# An antibody Fv against a putative pterin-4-alpha-carbinolamine dehydratase

A charged glutamate stands among the greasy side chains of one helix in this putative pterin-4-alpha-carbinolamine dehydratase from Actinomycetes, and both chains of the starting antibody reach for it. All structures and binding outcomes here are computed; none is measured.

Target: MSLRTPLTSESVTERLGDTGWSGDTAEISRTYAVEYDTAIRIVAEVGVAAIELEHRPDIDIRWDRLRFAMTTHTAGDVVTELDFALAERINEIARRHGAQAVS

Starting Fv: VH: EVQLVESGGGLVQPGGSLRLSCAASGFTISNAIMHWVRQAPGKGLEWVAYIAALLLFTYYADSVKGRFTISADTSKNTAYLQMNSLRAEDTAVYYCARFLLISSEYGGSYWGQGTLVTVSS VL: DIQMTQSPSSLSASVGDRVTITCRASQSSDYFTAWYQQKPGKAPKLLIYSGSNLASGVPSRFSGSRSGTDFTLTISSLQPEDFATYYCQQRGALDGTFGQGTKVEIK

This is the structural model for those sequences.
């Protein structure tokens, strides 16, 4: 099956627990507390991941908060394995930069 | 059809320099992350560097930092590896590669044939 | 930094045997692991991506699995053309670390 196949509610719930992300079958998100300049470095590295995955998150930097949110628009605006692959990469990048998840 | 063709390998003395080329076809390198991976004779695979040309972002393995420079000429759809201050331990076959780890449309990775660099006095 | 420990470094097996190769990574990943086959004088060939997905054209006797940070490649019934060296890889955001390789020799 394609990594762009919509996930069931049960699968999304399990993966949210595994990754520490929040959301539902429509969208997943996570917010980090991090200094602005460090957030910029995180976003640059997330950009590299997005190119390799051909999948891009919504990104908000608001002073000392960095939020990522994503869904798979080409699968009908629902969460897929691809959204969780990007979430795993974001978790790795954020951890390496010392960003602390706050939601 | 995706193809990657390396060139520029050869015999060079320690302390010398070489520039490797990776000519790409079947995709636009500005939309990709291009990697160099090397393999010393009889040894395993070692990642060397990558470039995200669109983002002006490069990254290097510790073993080559300060000596190697990866670059891209998007008008020629070609990536380069400039290797300076070469050492005997840099002797290897050098591959360029494009990794598509998640995309089901491509299902994998693409590698060139490799080009041999021998660093010997 | 991702560190990979691949075992065994080599093995000998007969045609028809079940062969298991293991990589232990310093970090777990559901999506960013791969297995490669390399024959002498050739570039590596992707076998398994994203943990357990077969690459295009790869025979179904190959499978991949994960338990925590342990990643396993299994060949269910070894064939003569499976003589090769196998590498695991885990890709981080900045690098891609390969295991040391496992040389599979046919008895």
């Amino acid at each position: 099956m394609s990594l762009r196949t919509p996930l069931t509610s049960e699968s999304v719930t399990e993966r949210l627990g595994d990754t520490g992300w929040s959301g539902d079958t429509a969208e997943i998100s996570r917010t980090y507390a991090v200094e602005y300049d460090t957030a910029i470095r995180i976003v640059a590295e997330v950009g590299v991941a997005a190119i390799e995955l051909e999948h891009r998150p919504d990104i908000d930097i608001r002073w000392d908060r960095l939020r990522f949110a994503m869904t798979t628009h080409t699968a009908g605006d629902v969460v897929t394995e691809l959204d969780f692959a990007l979430a795993e990469r974001i978790n790795e990048i954020a951890r390496r930069h010392g960003a602390q998840a706050v939601s | 059809e995706v193809q990657l063709v390396e060139s520029g390998g050869g015999l060079v003395q320690p302390g010398g320099s070489l520039r490797l080329s990776c000519a790409a076809s079947g995709f636009t390198i500005s939309n990709a992350i291009m990697h160099w991976v090397r393999q010393a004779p009889g040894k395993g695979l070692e990642w060397v560097a990558y470039i995200a040309a669109l983002l002006l972002f490069t990254y290097y393995a510790d073993s080559v930092k300060g000596r190697f420079t990866i670059s891209a000429d998007t008008s020629k759809n070609t990536a380069y590896l400039q290797m300076n201050s070469l050492r005997a331990e840099d002797t290897a076959v050098y591959y360029c590669a494009r990794f598509l780890l998640i995309s089901s449309e491509y299902g994998g990775s693409y590698w060139g044939q490799g080009t041999l660099v021998t660093v010997s006095s | 930094d991702i560190q990979m420990t691949q075992s065994p470094s080599s093995l000998s097996a007969s045609v028809g045997d079940r062969v298991t190769i293991t990589c232990r990574a310093s970090q777990s990943s559901d999506y960013f692991t791969a297995w490669y086959q390399q024959k002498p004088g050739k570039a590596p060939k992707l076998l398994i991506y994203s943990g357990s997905n077969l690459a295009s054209g790869v025979p179904s006797r190959f499978s991949g699995s994960r338990s925590g940070t342990d990643f396993t490649l299994t060949i269910s019934s070894l064939q003569p053309e499976d003589f090769a060296t196998y590498y695991c890889q885990q890709r981080g955001a900045l690098d891609g670390t390969f295991g040391q390789g496992t040389k599979v020799e046919i008895k």

That glutamate is E52. Heavy- and light-chain residues carry H: and L:, target residues have no prefix, and numbering is sequential along each chain. Each mutant is compared with the template, the best design so far.

## The helices bearing E52 and E92

L:A93, in CDR-L3, touches I93 and hydrogen-bonds to E92 through its backbone. Which is predicted to bind more tightly, L:A93→G or the template? The template. The mutant cannot be placed reliably, so any explanation is tentative, but glycine removes a methyl group and may loosen the loop.

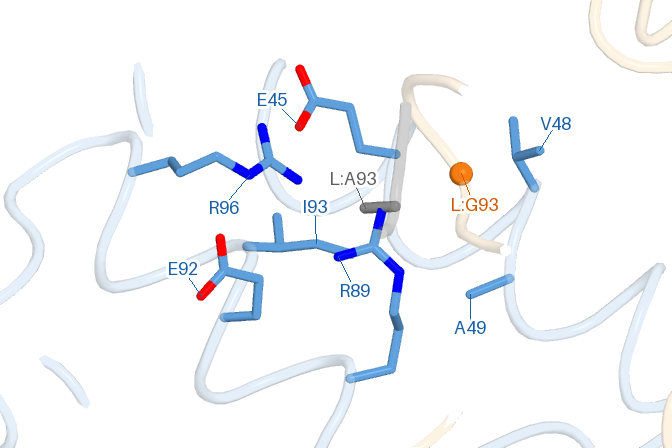
L:A93→G near E92 and I93, with the old side chain gray, the new one orange and target residues blue. Dashes in these pictures mark polar contacts in a single prediction; a bond that most other predictions lack is treated as absent in the text.

H:I33, in CDR-H1, rests against V48, I51 and E52. Would H:I33→V hurt the modelled grip? No, it greatly improves it, and becomes the template. Valine keeps I51 and E52, while H:A52 takes over V48 and H:L54 reaches I51. A slightly smaller side chain may let CDR-H2 settle closer.

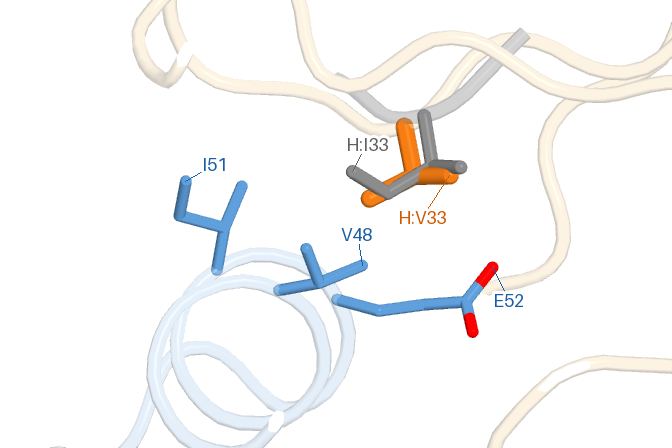
H:I33→V beside V48, I51 and E52.

In CDR-L1, L:Y31 hydrogen-bonds to E81 and covers F84, A85 and E88; L:F32 meets L53, A85 and R89. What does L:Y31→P + L:F32→L do to predicted affinity? It lowers it sharply. Proline retains only E88, and leucine loses R89. Removing both rings probably costs too much packing, though neither substitution can be blamed alone.

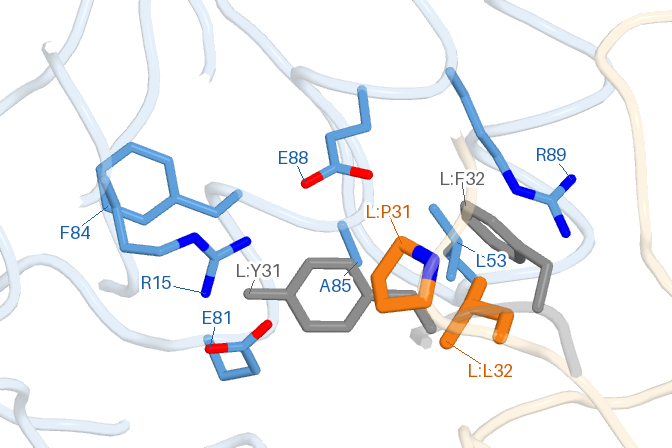
L:Y31→P + L:F32→L facing L53, E81, F84, A85, E88 and R89.

In CDR-L3, L:R91 forms a salt bridge with E52 and a backbone hydrogen bond to R89, while L:L94 leans on R96. Would L:R91→Y + L:L94→Q strengthen predicted binding? No, it weakens it greatly. Glutamine adds a hydrogen bond to R96, but tyrosine finds no lasting partner. The lost charge pair is a plausible cause, untested by itself.

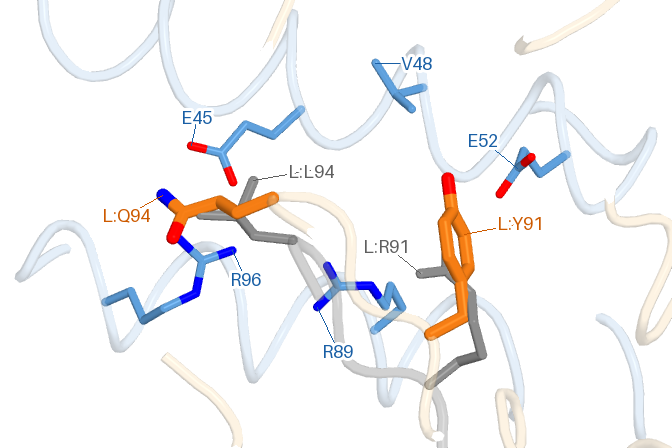
L:R91→Y + L:L94→Q near E52, R89 and R96.

H:V33 touches I51 and E52, and L:S50 in CDR-L2 grazes L3. Does H:V33→A + L:S50→T compromise modelled binding? Yes, severely. Threonine still only grazes L3, but both alanine and H:L54 lose I51. Alanine may be too small here, although the substitutions are not separated.

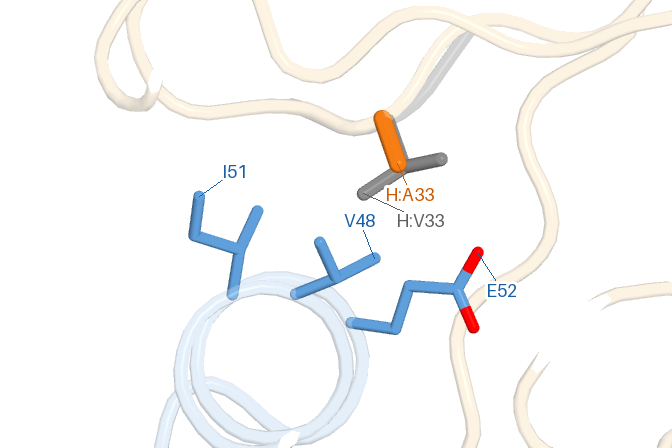
H:V33→A beside V48, I51 and E52.

## The hydrophobic patches and their rim

H:I102, in CDR-H3, nestles among L3, L53 and L82; L:A93 holds E92 and I93. Is H:I102→S + L:A93→V or the template predicted to bind better? The template. Serine only skims the leucines, and valine meets I93 and R96 without the E92 hydrogen bond. A small polar residue probably suits this greasy patch poorly, but either change could contribute.

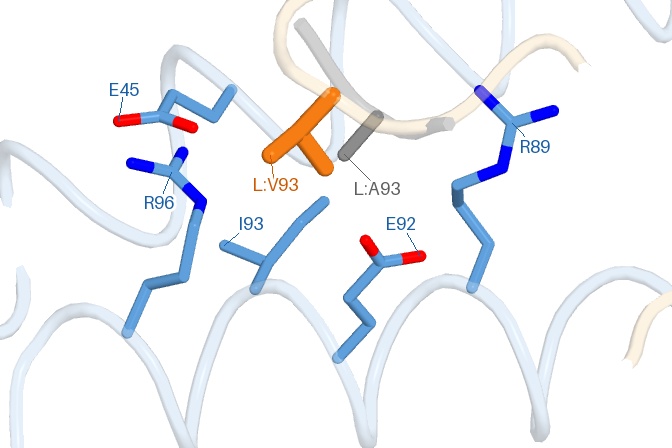
L:A93→V near E92, I93 and R96.

H:F57, in CDR-H2, lies against E45 and V48, while L:N53 in CDR-L2 brushes M1. Would H:F57→I + L:N53→Y hurt the predicted grip? No, it improves it, and both substitutions enter the template. Isoleucine meets A44 and V48, tyrosine covers M1 and L3, and CDR-H3 gains contact with A85, L53 and E54. Added nonpolar packing may explain this joint gain.

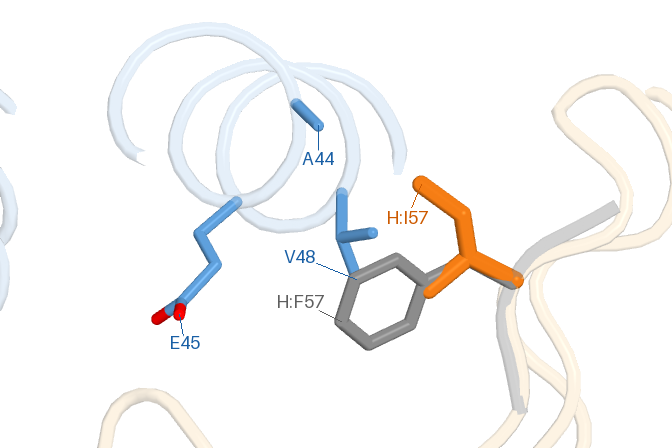
H:F57→I beside A44, E45 and V48.

H:I102 now touches L3, L53 and A85. What does H:I102→V do to computed affinity? Nothing meaningful, so isoleucine stays. Valine reaches only L3, but neighboring H:L101 picks up L53, which may compensate.

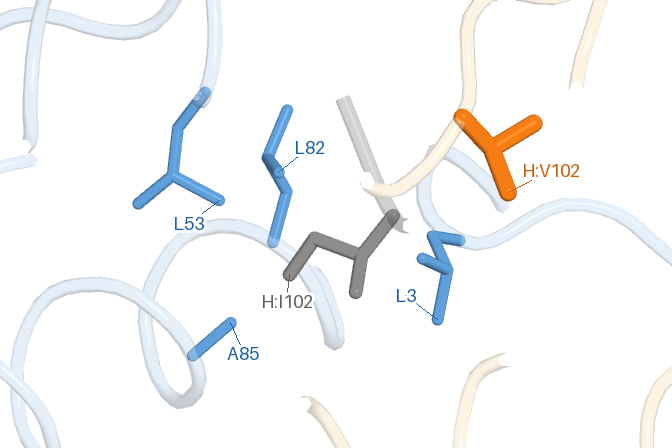
H:I102→V near L3, L53, L82 and A85.

L:A93 still sits against E92 and I93. Would L:A93→L strengthen modelled binding? No, it weakens it. Leucine touches E92 but loses the backbone hydrogen bond and I93, suggesting that its bulk displaces the loop.

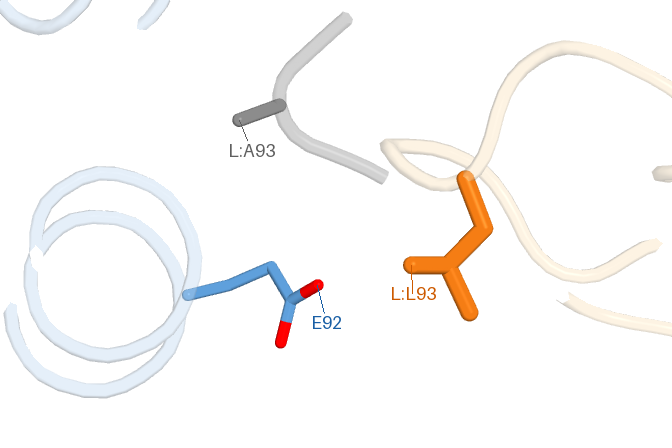
L:A93→L beside E92, with the old binder laid onto the new pose.

H:I29, in CDR-H1, has no regular target partner, whereas L:A93 has E92 and I93. Does H:I29→V + L:A93→V compromise predicted binding? Yes. H:V29 stays out of contact, and L:V93 touches R89, E92 and I93 without the hydrogen bond. CDR-H3 also loses contacts, perhaps because the Fv shifts.

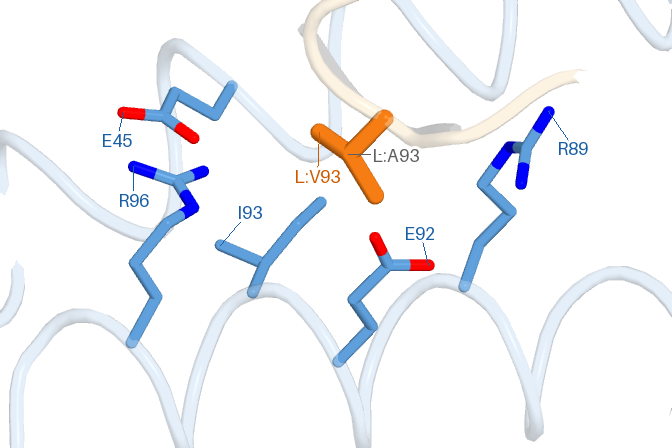
L:A93→V near R89, E92 and I93.

L:Y31 spans E81, F84, A85 and E88. Which should bind more tightly in the model, L:Y31→N or the template? The template, by far. Asparagine merely brushes E88 and loses the E81 hydrogen bond. This isolates the tyrosine's importance: a short amide apparently cannot replace its broad ring and long reach.

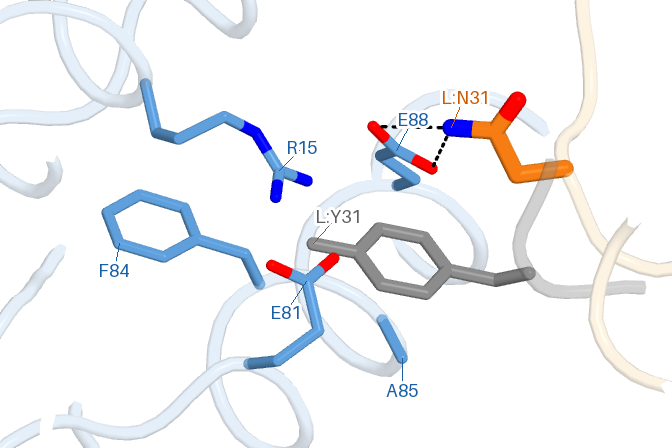
L:Y31→N facing E81, F84, A85 and E88.

H:I102 contacts L3, L53 and A85, and H:S103 touches L53 and E54. Would H:I102→L + H:S103→D hurt the computed grip? No, it improves it, giving a new template. Leucine adds L82, aspartate hydrogen-bonds to S2 and the L3 backbone, and H:S104 gains a hydrogen bond to E54. Fuller packing and a polar hold on the N-terminus may both help.

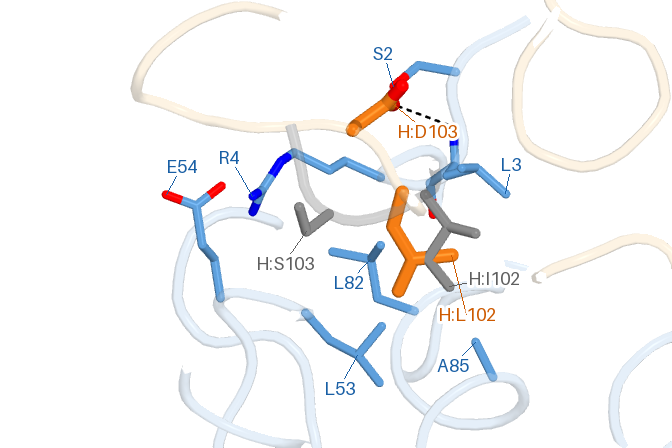
H:I102→L + H:S103→D among S2, L3, L53, E54, L82 and A85.

## The light chain along E88 to R96

L:A93 keeps its hold on E92 and I93. What does L:A93→V alone do to predicted affinity? It lowers it. Valine preserves the backbone hydrogen bond and adds R89, yet H:L102 loses L3 and L53. Extra bulk here may unseat the heavy chain even when local contacts survive.

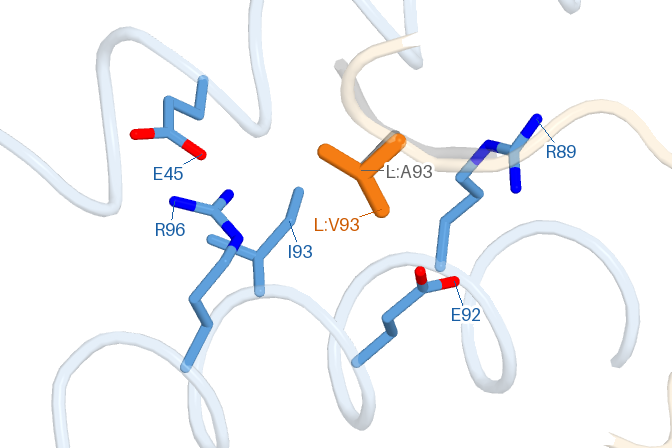
L:A93→V beside R89, E92 and I93.

L:D30, in CDR-L1, has no consistent target contact, while L:A93 meets E92 and I93. Would L:D30→S + L:A93→V strengthen modelled binding? No, it weakens it. Serine's backbone hydrogen-bonds to E88, but valine loses the bond to E92, and H:D103 loses its bond to S2. Serine evidently does not make up for the valine.

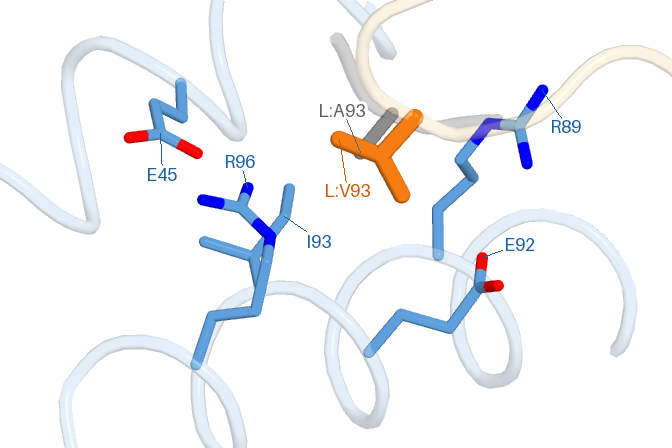
L:A93→V near R89, E92, I93 and R96.

L:L94 lies against R96. Does L:L94→D compromise predicted binding? Yes, heavily. Despite its opposite charge, aspartate hardly reaches R96, and CDR-H3 loses packing as well. Nonpolar contact with the arginine's long side chain probably matters more here than charge.

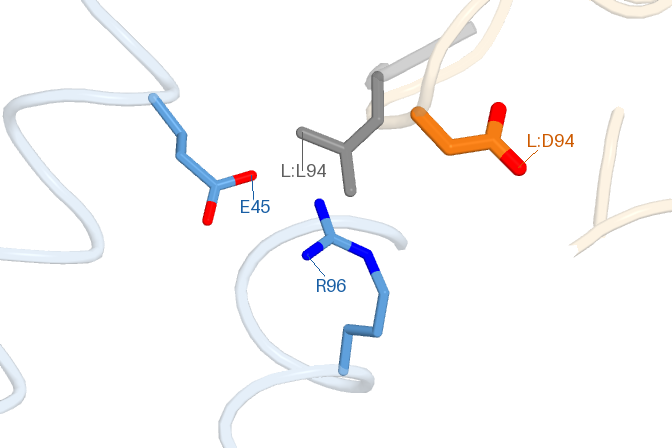
L:L94→D near E45 and R96.

L:G92, in CDR-L3, only skims R89 and E92. Which has the higher computed affinity, L:G92→I or the template? Neither; they look equivalent, and glycine stays. Isoleucine touches E92 and makes a backbone hydrogen bond to R89, but H:L102 loses L82 and A85, perhaps cancelling the benefit.

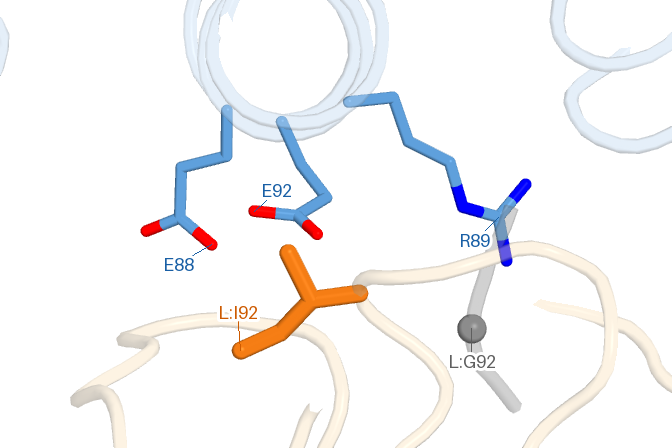
L:G92→I beside E88, R89 and E92.

## What the target wants

The best design carries H:I33→V + H:F57→I + H:I102→L + H:S103→D + L:N53→Y. It is predicted to bind far better than the start, with a confidently modelled interface.

Final Fv: VH: EVQLVESGGGLVQPGGSLRLSCAASGFTISNAVMHWVRQAPGKGLEWVAYIAALLLITYYADSVKGRFTISADTSKNTAYLQMNSLRAEDTAVYYCARFLLLDSEYGGSYWGQGTLVTVSS VL: DIQMTQSPSSLSASVGDRVTITCRASQSSDYFTAWYQQKPGKAPKLLIYSGSYLASGVPSRFSGSRSGTDFTLTISSLQPEDFATYYCQQRGALDGTFGQGTKVEIK

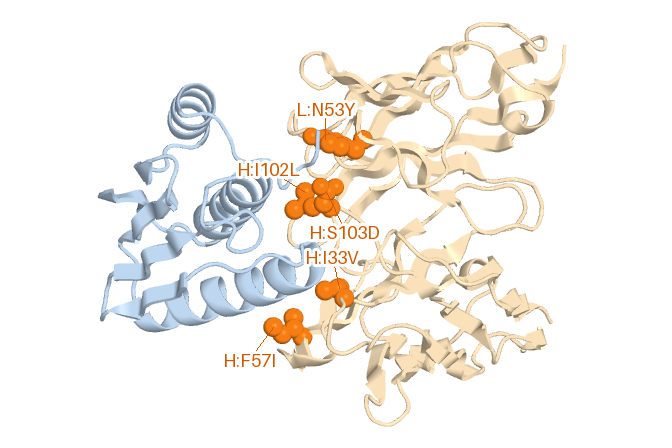
The final complex, with the target pale blue, the binder pale orange and side chains changed from the start as orange spheres.

The predictions favor polar partners for E52, supplied by L:R91 and H:H35, surrounded by well-sized nonpolar residues. Valine suits H:33, and H:L54, H:L55 and H:I57 cover the stretch from A44 to I51. The patch of L3, L53, L82 and A85 takes an aliphatic residue at H:102. Leucine there, H:D103 and L:Y53 all engage the N-terminus, though each arrived as part of a pair.

On the helix running from E81 to R96, the predictions favor tyrosine at L:31, alanine at L:93 and leucine at L:94, with phenylalanine retained at L:32; L:92 is more forgiving. They argue against shrinking L:Y31, making L:93 either smaller or larger, and placing aspartate at L:94 simply to match R96. A new local contact appears to be worth little if CDR-H3 loses its packing in exchange.